Researcher: The target is a SUKH-4 family immunity protein from Streptomyces: MSSESIGTRDVIEAFGLEGVVLFPYAERESSPLSVRASSFLSRVGVPNDYFFISRGGPEEDGGAIEEEEEESVYVGSWAADEDFSFDVPEECRSWLIVGHFPCAAAALNPADDQIYAFSYDGDGKPILIHRDLESLVRSLITLKYFCEEREENEDLAPEELRTRVDSFDRLPFSDAASEWNRMYEEIVDGIF

The starting minibinder, 64 residues long, is: EENDNDPNDGSEEARLAREAIRITKAILSALEAADPSADNQRKRAKLRRKIELLRKLRRYFRRH

Structure prediction before any mutation:
Amino acid sequence: MSSESIGTRDVIEAFGLEGVVLFPYAERESSPLSVRASSFLSRVGVPNDYFFISRGGPEEDGGAIEEEEEESVYVGSWAADEDFSFDVPEECRSWLIVGHFPCAAAALNPADDQIYAFSYDGDGKPILIHRDLESLVRSLITLKYFCEEREENEDLAPEELRTRVDSFDRLPFSDAASEWNRMYEEIVDGIF
Amino acid sequence: EENDNDPNDGSEEARLAREAIRITKAILSALEAADPSADNQRKRAKLRRKIELLRKLRRYFRRH
Repeated sequence: MSSESIGTRDVIEAFGLEGVVLFPYAERESSPLSVRASSFLSRVGVPNDYFFISRGGPEEDGGAIEEEEEESVYVGSWAADEDFSFDVPEECRSWLIVGHFPCAAAALNPADDQIYAFSYDGDGKPILIHRDLESLVRSLITLKYFCEEREENEDLAPEELRTRVDSFDRLPFSDAASEWNRMYEEIVDGIF
Repeated sequence: EENDNDPNDGSEEARLAREAIRITKAILSALEAADPSADNQRKRAKLRRKIELLRKLRRYFRRH
């Protein structure tokens, strides 16, 4: 592998400068995050694109969202929103939302550094989808390039997306309830 | 219902959700015009549900 880890340059190359969101507060002294997770969020970032939307976290400057930061940052606050209204397990309420797939919220559990999905159609139970933030971002970059390649080569099999992602993390497609499997079915059906 | 075409989103996140809705609606419209088969009916139902979920997400980002 020519690169052992994902840097912010890799995210910018795939999504453009405007498609990278950093979490500058992630390294603050009061952060419950590991050094690895907080450093990744503050220095590498995550994509912000129509198939994964992220606004960063609390203390983000920018008028309109300032008063809403705490509600958008944690699973408990998001799950209490009037449109979503989920009963999530108590242990999940403090997990950090890192972004939103089209049909699921993606959250970081600070206890294990893993990424879980909360399907908007689900019952509020977390689904383990990535072993860490690097896997999440690498998977999103992989999806971006796969879709671009497929536009130029209609013979590119949908299974190649799974093969590429599985090569570095087997979690995204392992649970049938995973948002990655929902997106995969849309690609097979010609919807995505 | 929700006005999907209102460009006053208030944030980049809400704008991205609106774009996802627009793309999904275009695909749904094409399927509605083309073929009433049972397979296409299932695809249309999936797209309608996805639009509903994206509308929730857009409202969330417009409020927050």

Where do they meet?

Modeller: All structures and binding outcomes here are computed, not measured. Two binder helices cover a site made largely of loops. The target offers hydrophobic surface at Tyr50, Ile53, Trp78, Phe84, Pro102, Tyr120 and Ile191, alongside Arg55 and many acidic residues, including Asp81, Glu82, Asp83, Asp121 and Asp189.

Researcher: Take the start as the baseline. Binder Leu54 touches target Pro102, and binder Phe61 meets target Ile53, Arg55 and His100. Does L54F with F61T bind better or worse?

Modeller: Far worse, by prediction, with no reliable placement on the target. Extra bulk at 54 or the missing ring at 61 could be responsible.

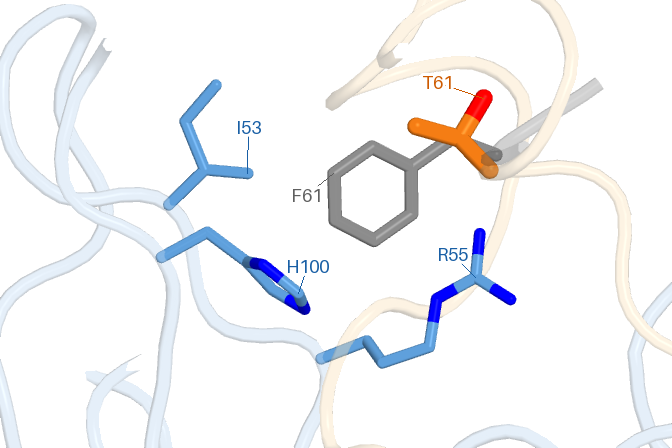
F61T overlaid on the baseline pose, with the old side chain gray, the new one orange, and target Ile53, Arg55 and His100 blue. Only one of the repeated predictions is pictured each time, with dashes for its possible hydrogen bonds; the text goes by what most predictions agree on, which may be fewer bonds.

Researcher: Binder Glu13 touches target Ile53 and forms a salt bridge with Arg55; binder Arg59 pairs with target Asp83. Briefly, E13L plus R59K and binding?

Modeller: Predicted binding is severely impaired, and the pose is uncertain. Leucine removes a charge and lysine has less reach than arginine; either might matter.

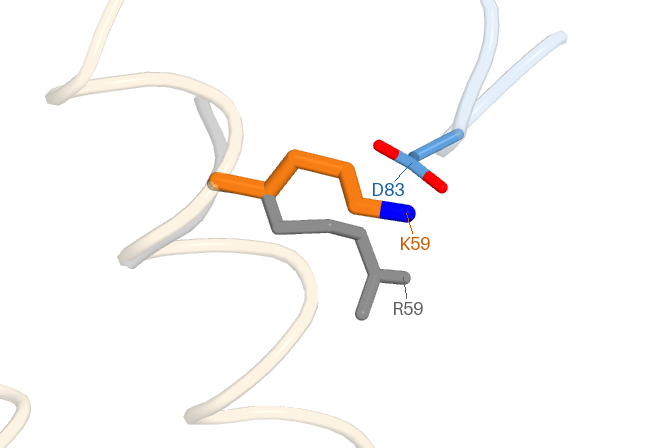
R59K overlaid on the baseline pose, beside target Asp83.

Researcher: Binder Lys56 lies against target Asp83 and Phe84. How does K56M alter the interaction, together with E13S beside target Arg55?

Modeller: The modelled interaction is greatly diminished, with no dependable pose. Losing a positive charge near the acidic loop may hurt, though serine could contribute.

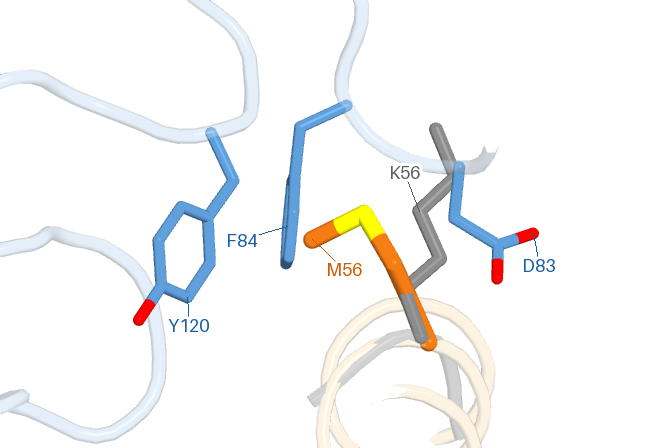
K56M overlaid on the baseline pose, near target Asp83, Phe84 and Tyr120.

Researcher: Binder Leu16 touches target Asn48, Asp49 and Ile53, and binder Ile27 touches target Ile191. How does L16I with I27H rank?

Modeller: Far above the baseline in predicted binding, so both replacements carry forward. Ile16 rests on target Tyr50 and Ile53. His27 keeps the Ile191 contact and hydrogen-bonds to the backbone of target Phe192. Better packing, the added bond or both could explain the gain.

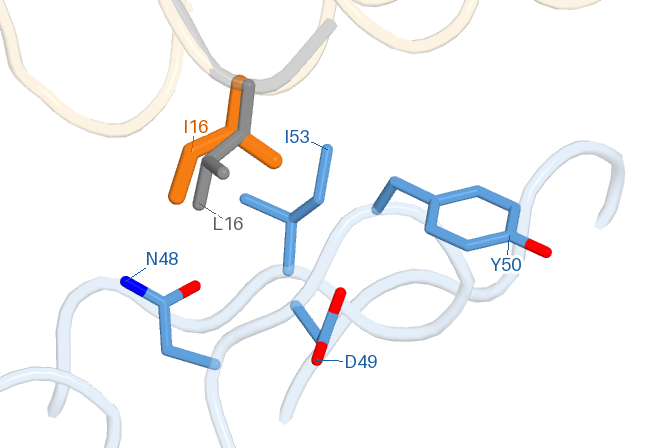
L16I beside target Asn48, Asp49, Tyr50 and Ile53.

Researcher: Binder Phe61 sits against target Ile53, Arg55 and His100, while binder Arg63 pairs with target Asp81, Glu82 and Asp83. What would you expect from F61Y with R63N?

Modeller: I expect much weaker binding, and no convincing pose emerges. The tyrosine hydroxyl may fit poorly, perhaps compounded by the lost charge at 63.

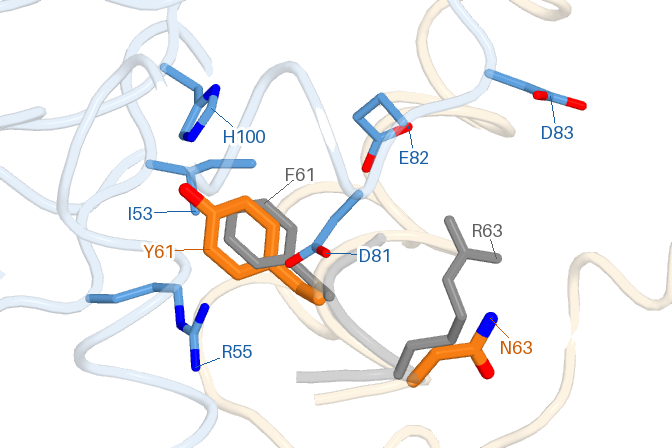
F61Y and R63N with target Ile53, Arg55, Asp81, Glu82, Asp83 and His100.

Researcher: Binder Tyr60 nestles against target Trp78, Asp81 and Phe84 and hydrogen-bonds to the Ser72 backbone. Say what Y60Q does, with R59D at the salt bridge to target Asp83.

Modeller: It loosens the predicted interaction drastically, leaving the placement unresolved. Glutamine probably cannot replace the aromatic packing, and aspartate may repel the acidic loop.

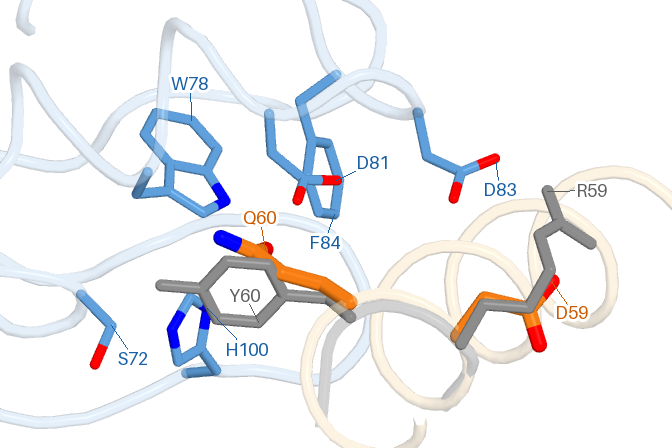
Y60Q and R59D overlaid on the baseline pose, near target Ser72, Trp78, Asp83 and Phe84.

Researcher: Y60E replaces that same ring, and H27I replaces the histidine bonded to target Phe192. Better or worse together?

Modeller: Far worse; computed binding drops and no pose is trustworthy. Reverting position 27 forfeits its hydrogen bond, but the start docks with isoleucine there, so I suspect the glutamate, which brings negative charge near target Asp81.

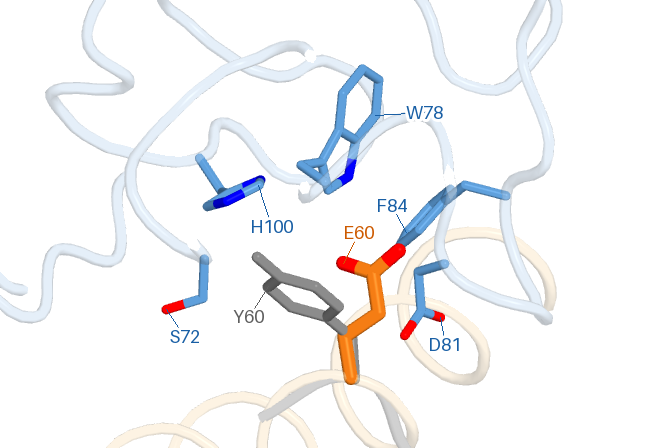
Y60E overlaid on the baseline pose, near target Trp78, Asp81 and Phe84.

Researcher: Binder Arg22 and Arg44 make no consistent target contact. R22L plus R44M and binding?

Modeller: Predicted binding improves, and this design becomes the baseline. Neither new side chain engages the target steadily, so contacts do not explain the gain.

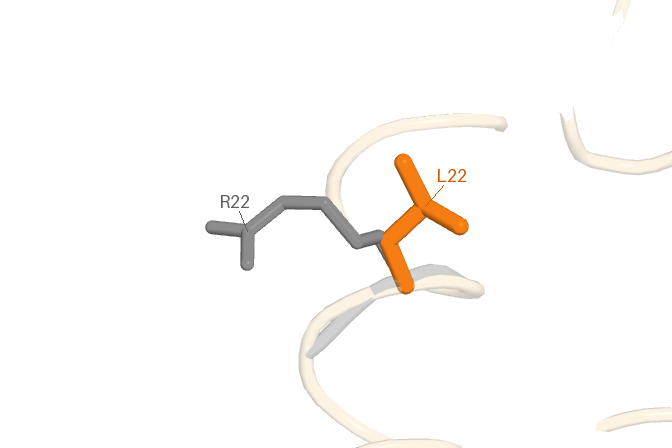
R22L, with no target residue near enough to draw.

Researcher: Binder Ala17 only grazes target Ile53, and binder His27 holds target Ile191 and Phe192. How does A17M with H27Y alter the interaction?

Modeller: The modelled interaction is diminished. Met17 rests on Ile53, and Tyr27 keeps the backbone bond while adding packing against Phe192. However, binder Ile23, Lys43 and Leu57 lose contact with target Tyr50, Ile191 and Phe84, respectively. The larger side chains may unseat the helices.

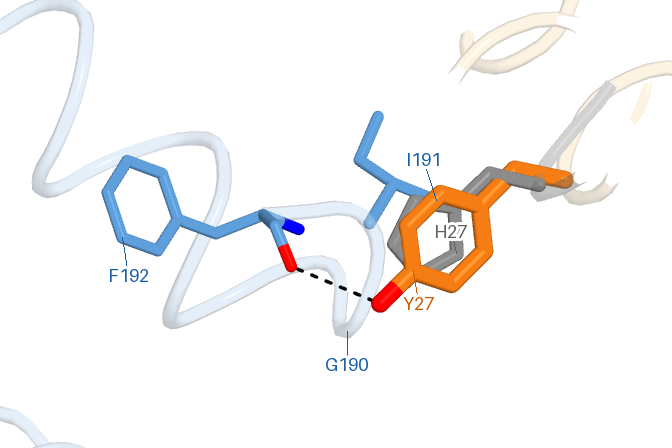
H27Y beside target Gly190, Ile191 and Phe192.

Researcher: Binder Arg49 pairs with target Asp121, and binder Arg63 with target Asp81 through Asp83. Where does R49Q with R63E rank?

Modeller: About level with the baseline in the predictions, so neither is kept. Gln49 hydrogen-bonds to Asp121, while Glu63 sits near the like charges of Asp81 and Asp83. These arginines' salt bridges appear dispensable.

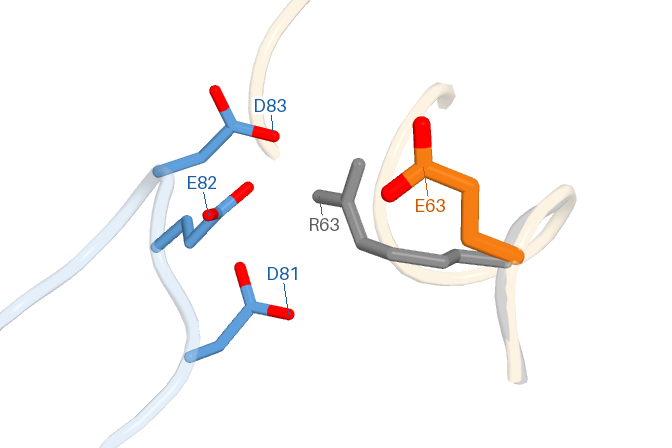
R63E near target Asp81, Glu82 and Asp83.

Researcher: Binder Phe61 now touches target Ile53 and His100, and binder His64 hydrogen-bonds to target Arg55 and Asp81. What should F61V with H64M do to binding strength?

Modeller: Probably nothing much, by prediction, and the baseline stays. Val61 has no lasting target contact, Met64 leans on Arg55, and binder Ile16 gains target Asn48 as binder Leu57 loses target Phe84. The ring at 61 seems unnecessary here, although methionine may compensate.

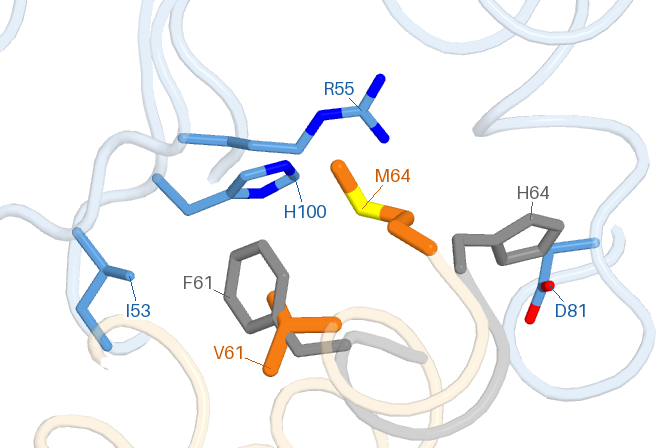
H64M and F61V with target Ile53, Arg55, Asp81 and His100.

Researcher: Binder Glu13 rests on target Ile53 and Arg55, and binder Arg42 pairs with target Asp189. Say what E13F with R42K does.

Modeller: It loosens the predicted interaction. Phe13 adds target Ser54 and binder His64 reaches target Ser72, but Lys42 loses the salt bridge and binder Lys43 leaves target Ile191. Those losses may outweigh the added packing.

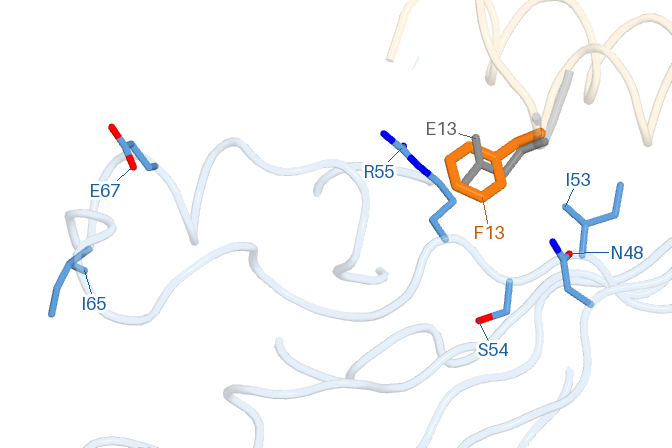
E13F beside target Ile53, Ser54 and Arg55.

Researcher: Binder Leu54 still touches target Pro102, and binder Lys56 touches target Asp83 and Phe84. Is L54V with K56E better or worse?

Modeller: Far worse in predicted binding, with no credible pose. Valine is shorter and less suited to a helix, and glutamate may repel Asp83; their effects cannot be separated.

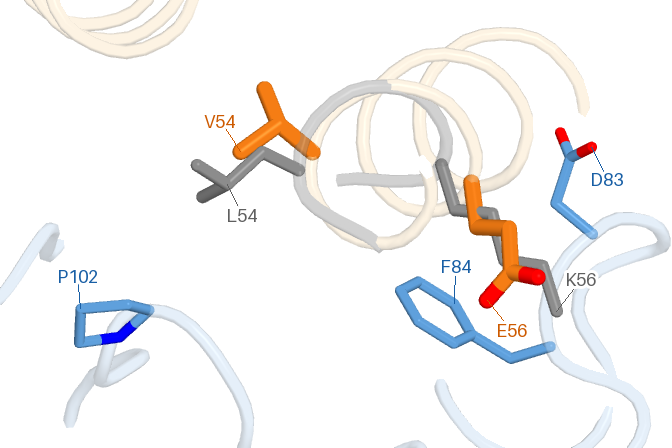
K56E and L54V overlaid on the baseline pose, near target Asp83, Phe84 and Pro102.

Researcher: Binder Lys46 pairs with target Asp189. Briefly, K46R, plus E13D at the contact with target Ile53 and Arg55?

Modeller: No real predicted effect, so neither carries forward. Asp13 trades packing for a salt bridge with Arg55, and Arg46 reaches target Glu185 as well as Asp189. Extra charge pairs may earn little when they compete with water.

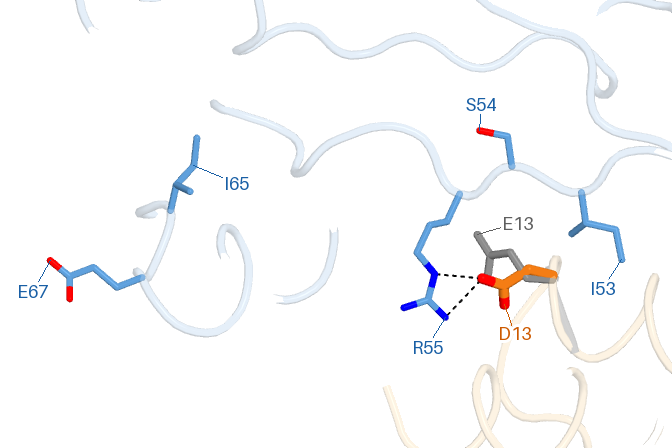
E13D near target Ile53, Ser54 and Arg55.

Researcher: How do R49N and R63H alter the interaction, replacing the arginines paired with target Asp121 and Asp81 through Asp83?

Modeller: They leave the computed interaction essentially unaltered, and the baseline stands. Asn49 hydrogen-bonds to Asp121 and His63 to Asp83, again suggesting that neither position needs a positive charge.

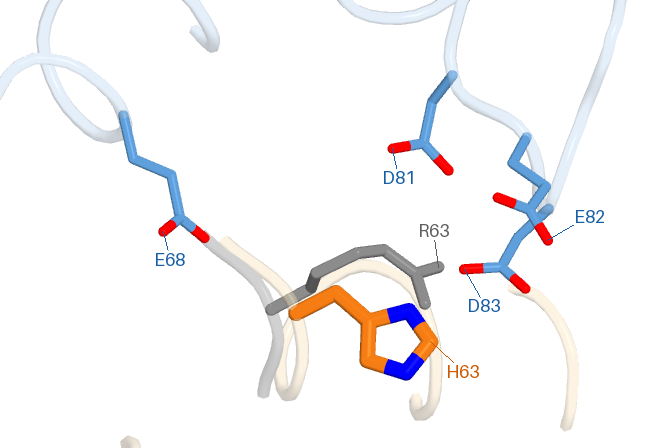
R63H near target Asp81, Glu82 and Asp83.

Researcher: How does E13P with H27K rank, changing the residues against target Ile53 and Arg55, and target Ile191 and Phe192, respectively?

Modeller: Roughly level in predicted binding, so the baseline remains. Pro13 touches Arg55, and Lys27 keeps the Phe192 backbone bond. Binder Lys46 and Lys50 gain packing, while binder Ile16 loses target Tyr50. Position 13 apparently can do without a charge, and another donor can serve at 27.

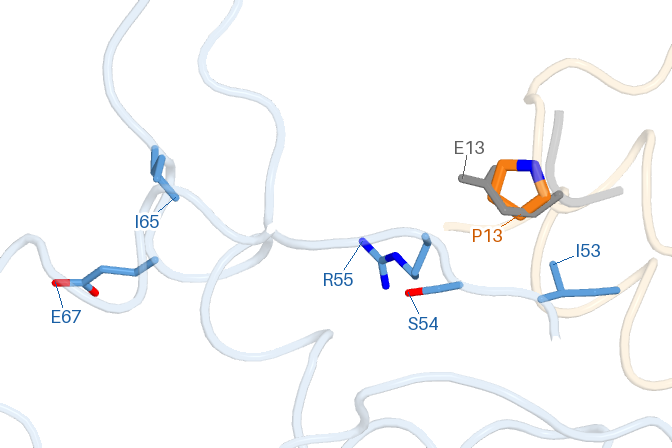
E13P near target Ile53, Ser54 and Arg55.

Researcher: Binder Lys43 lies against target Asp189 and Ile191, and binder Leu53 against target Cys103 and Tyr120. Say what K43L with L53I does.

Modeller: It loosens the modelled interaction. Binder Ile53 keeps both partners, but Leu43 loses Ile191, and binder Arg59 loses its packing against target Asp83. Leucine may lack lysine's useful reach and charge, or the branched isoleucine may shift the helix.

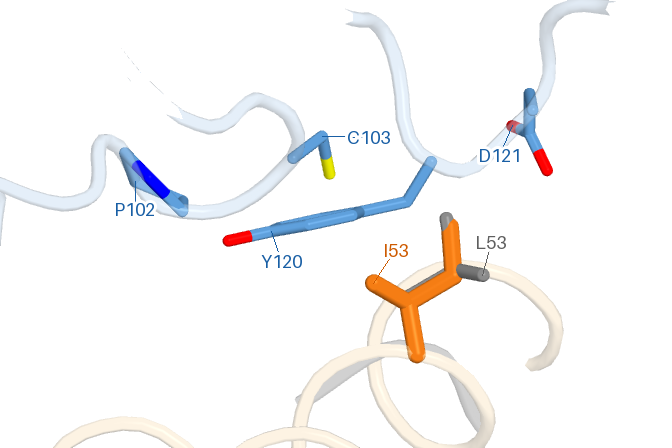
L53I beside target Pro102, Cys103, Tyr120 and Asp121.

Researcher: Which design is best overall?

Modeller: The one carrying L16I, R22L, I27H and R44M, predicted to bind far better than the start, with a confidently modelled interface: EENDNDPNDGSEEARIAREAILITKAHLSALEAADPSADNQRKMAKLRRKIELLRKLRRYFRRH

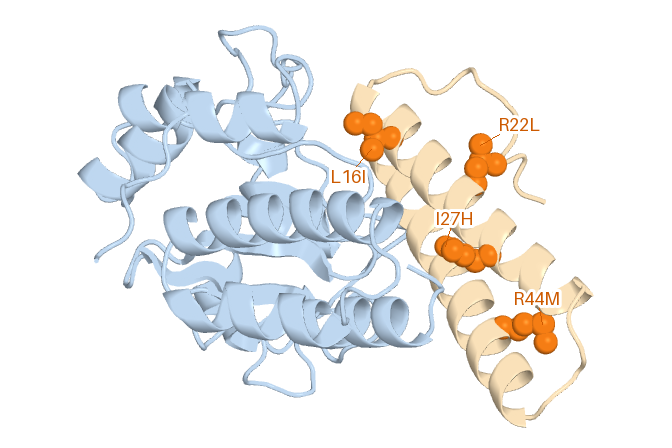
The final complex, with the target pale blue, the binder pale orange and side chains that differ from the start as orange spheres.

Researcher: What does this target want from a binder?

Modeller: Replacements come in pairs, so individual preferences are inferences. On the first helix, the predictions favor isoleucine at 16 against target Tyr50 and Ile53, and histidine or perhaps lysine at 27, donating a hydrogen bond to the target's Phe192 backbone.

On the second, they favor keeping leucines at 47, 53, 54 and 57 across the hydrophobic surface, and tyrosine at 60 against target Trp78 and Phe84. Long, positive side chains suit 56 and 59 near target Asp83, and 42, 43 and 46 near target Asp189. Away from the interface, binder Leu22 and Met44 are favored together.

Binder position 49 accepts neutral polar residues, while 13, 61 and 63 tolerate change in only some designs. The predictions argue against acids at 56, 59 or 60, resizing Leu54, and enlarging 17 and 27 together, where local contacts grow but packing elsewhere is lost.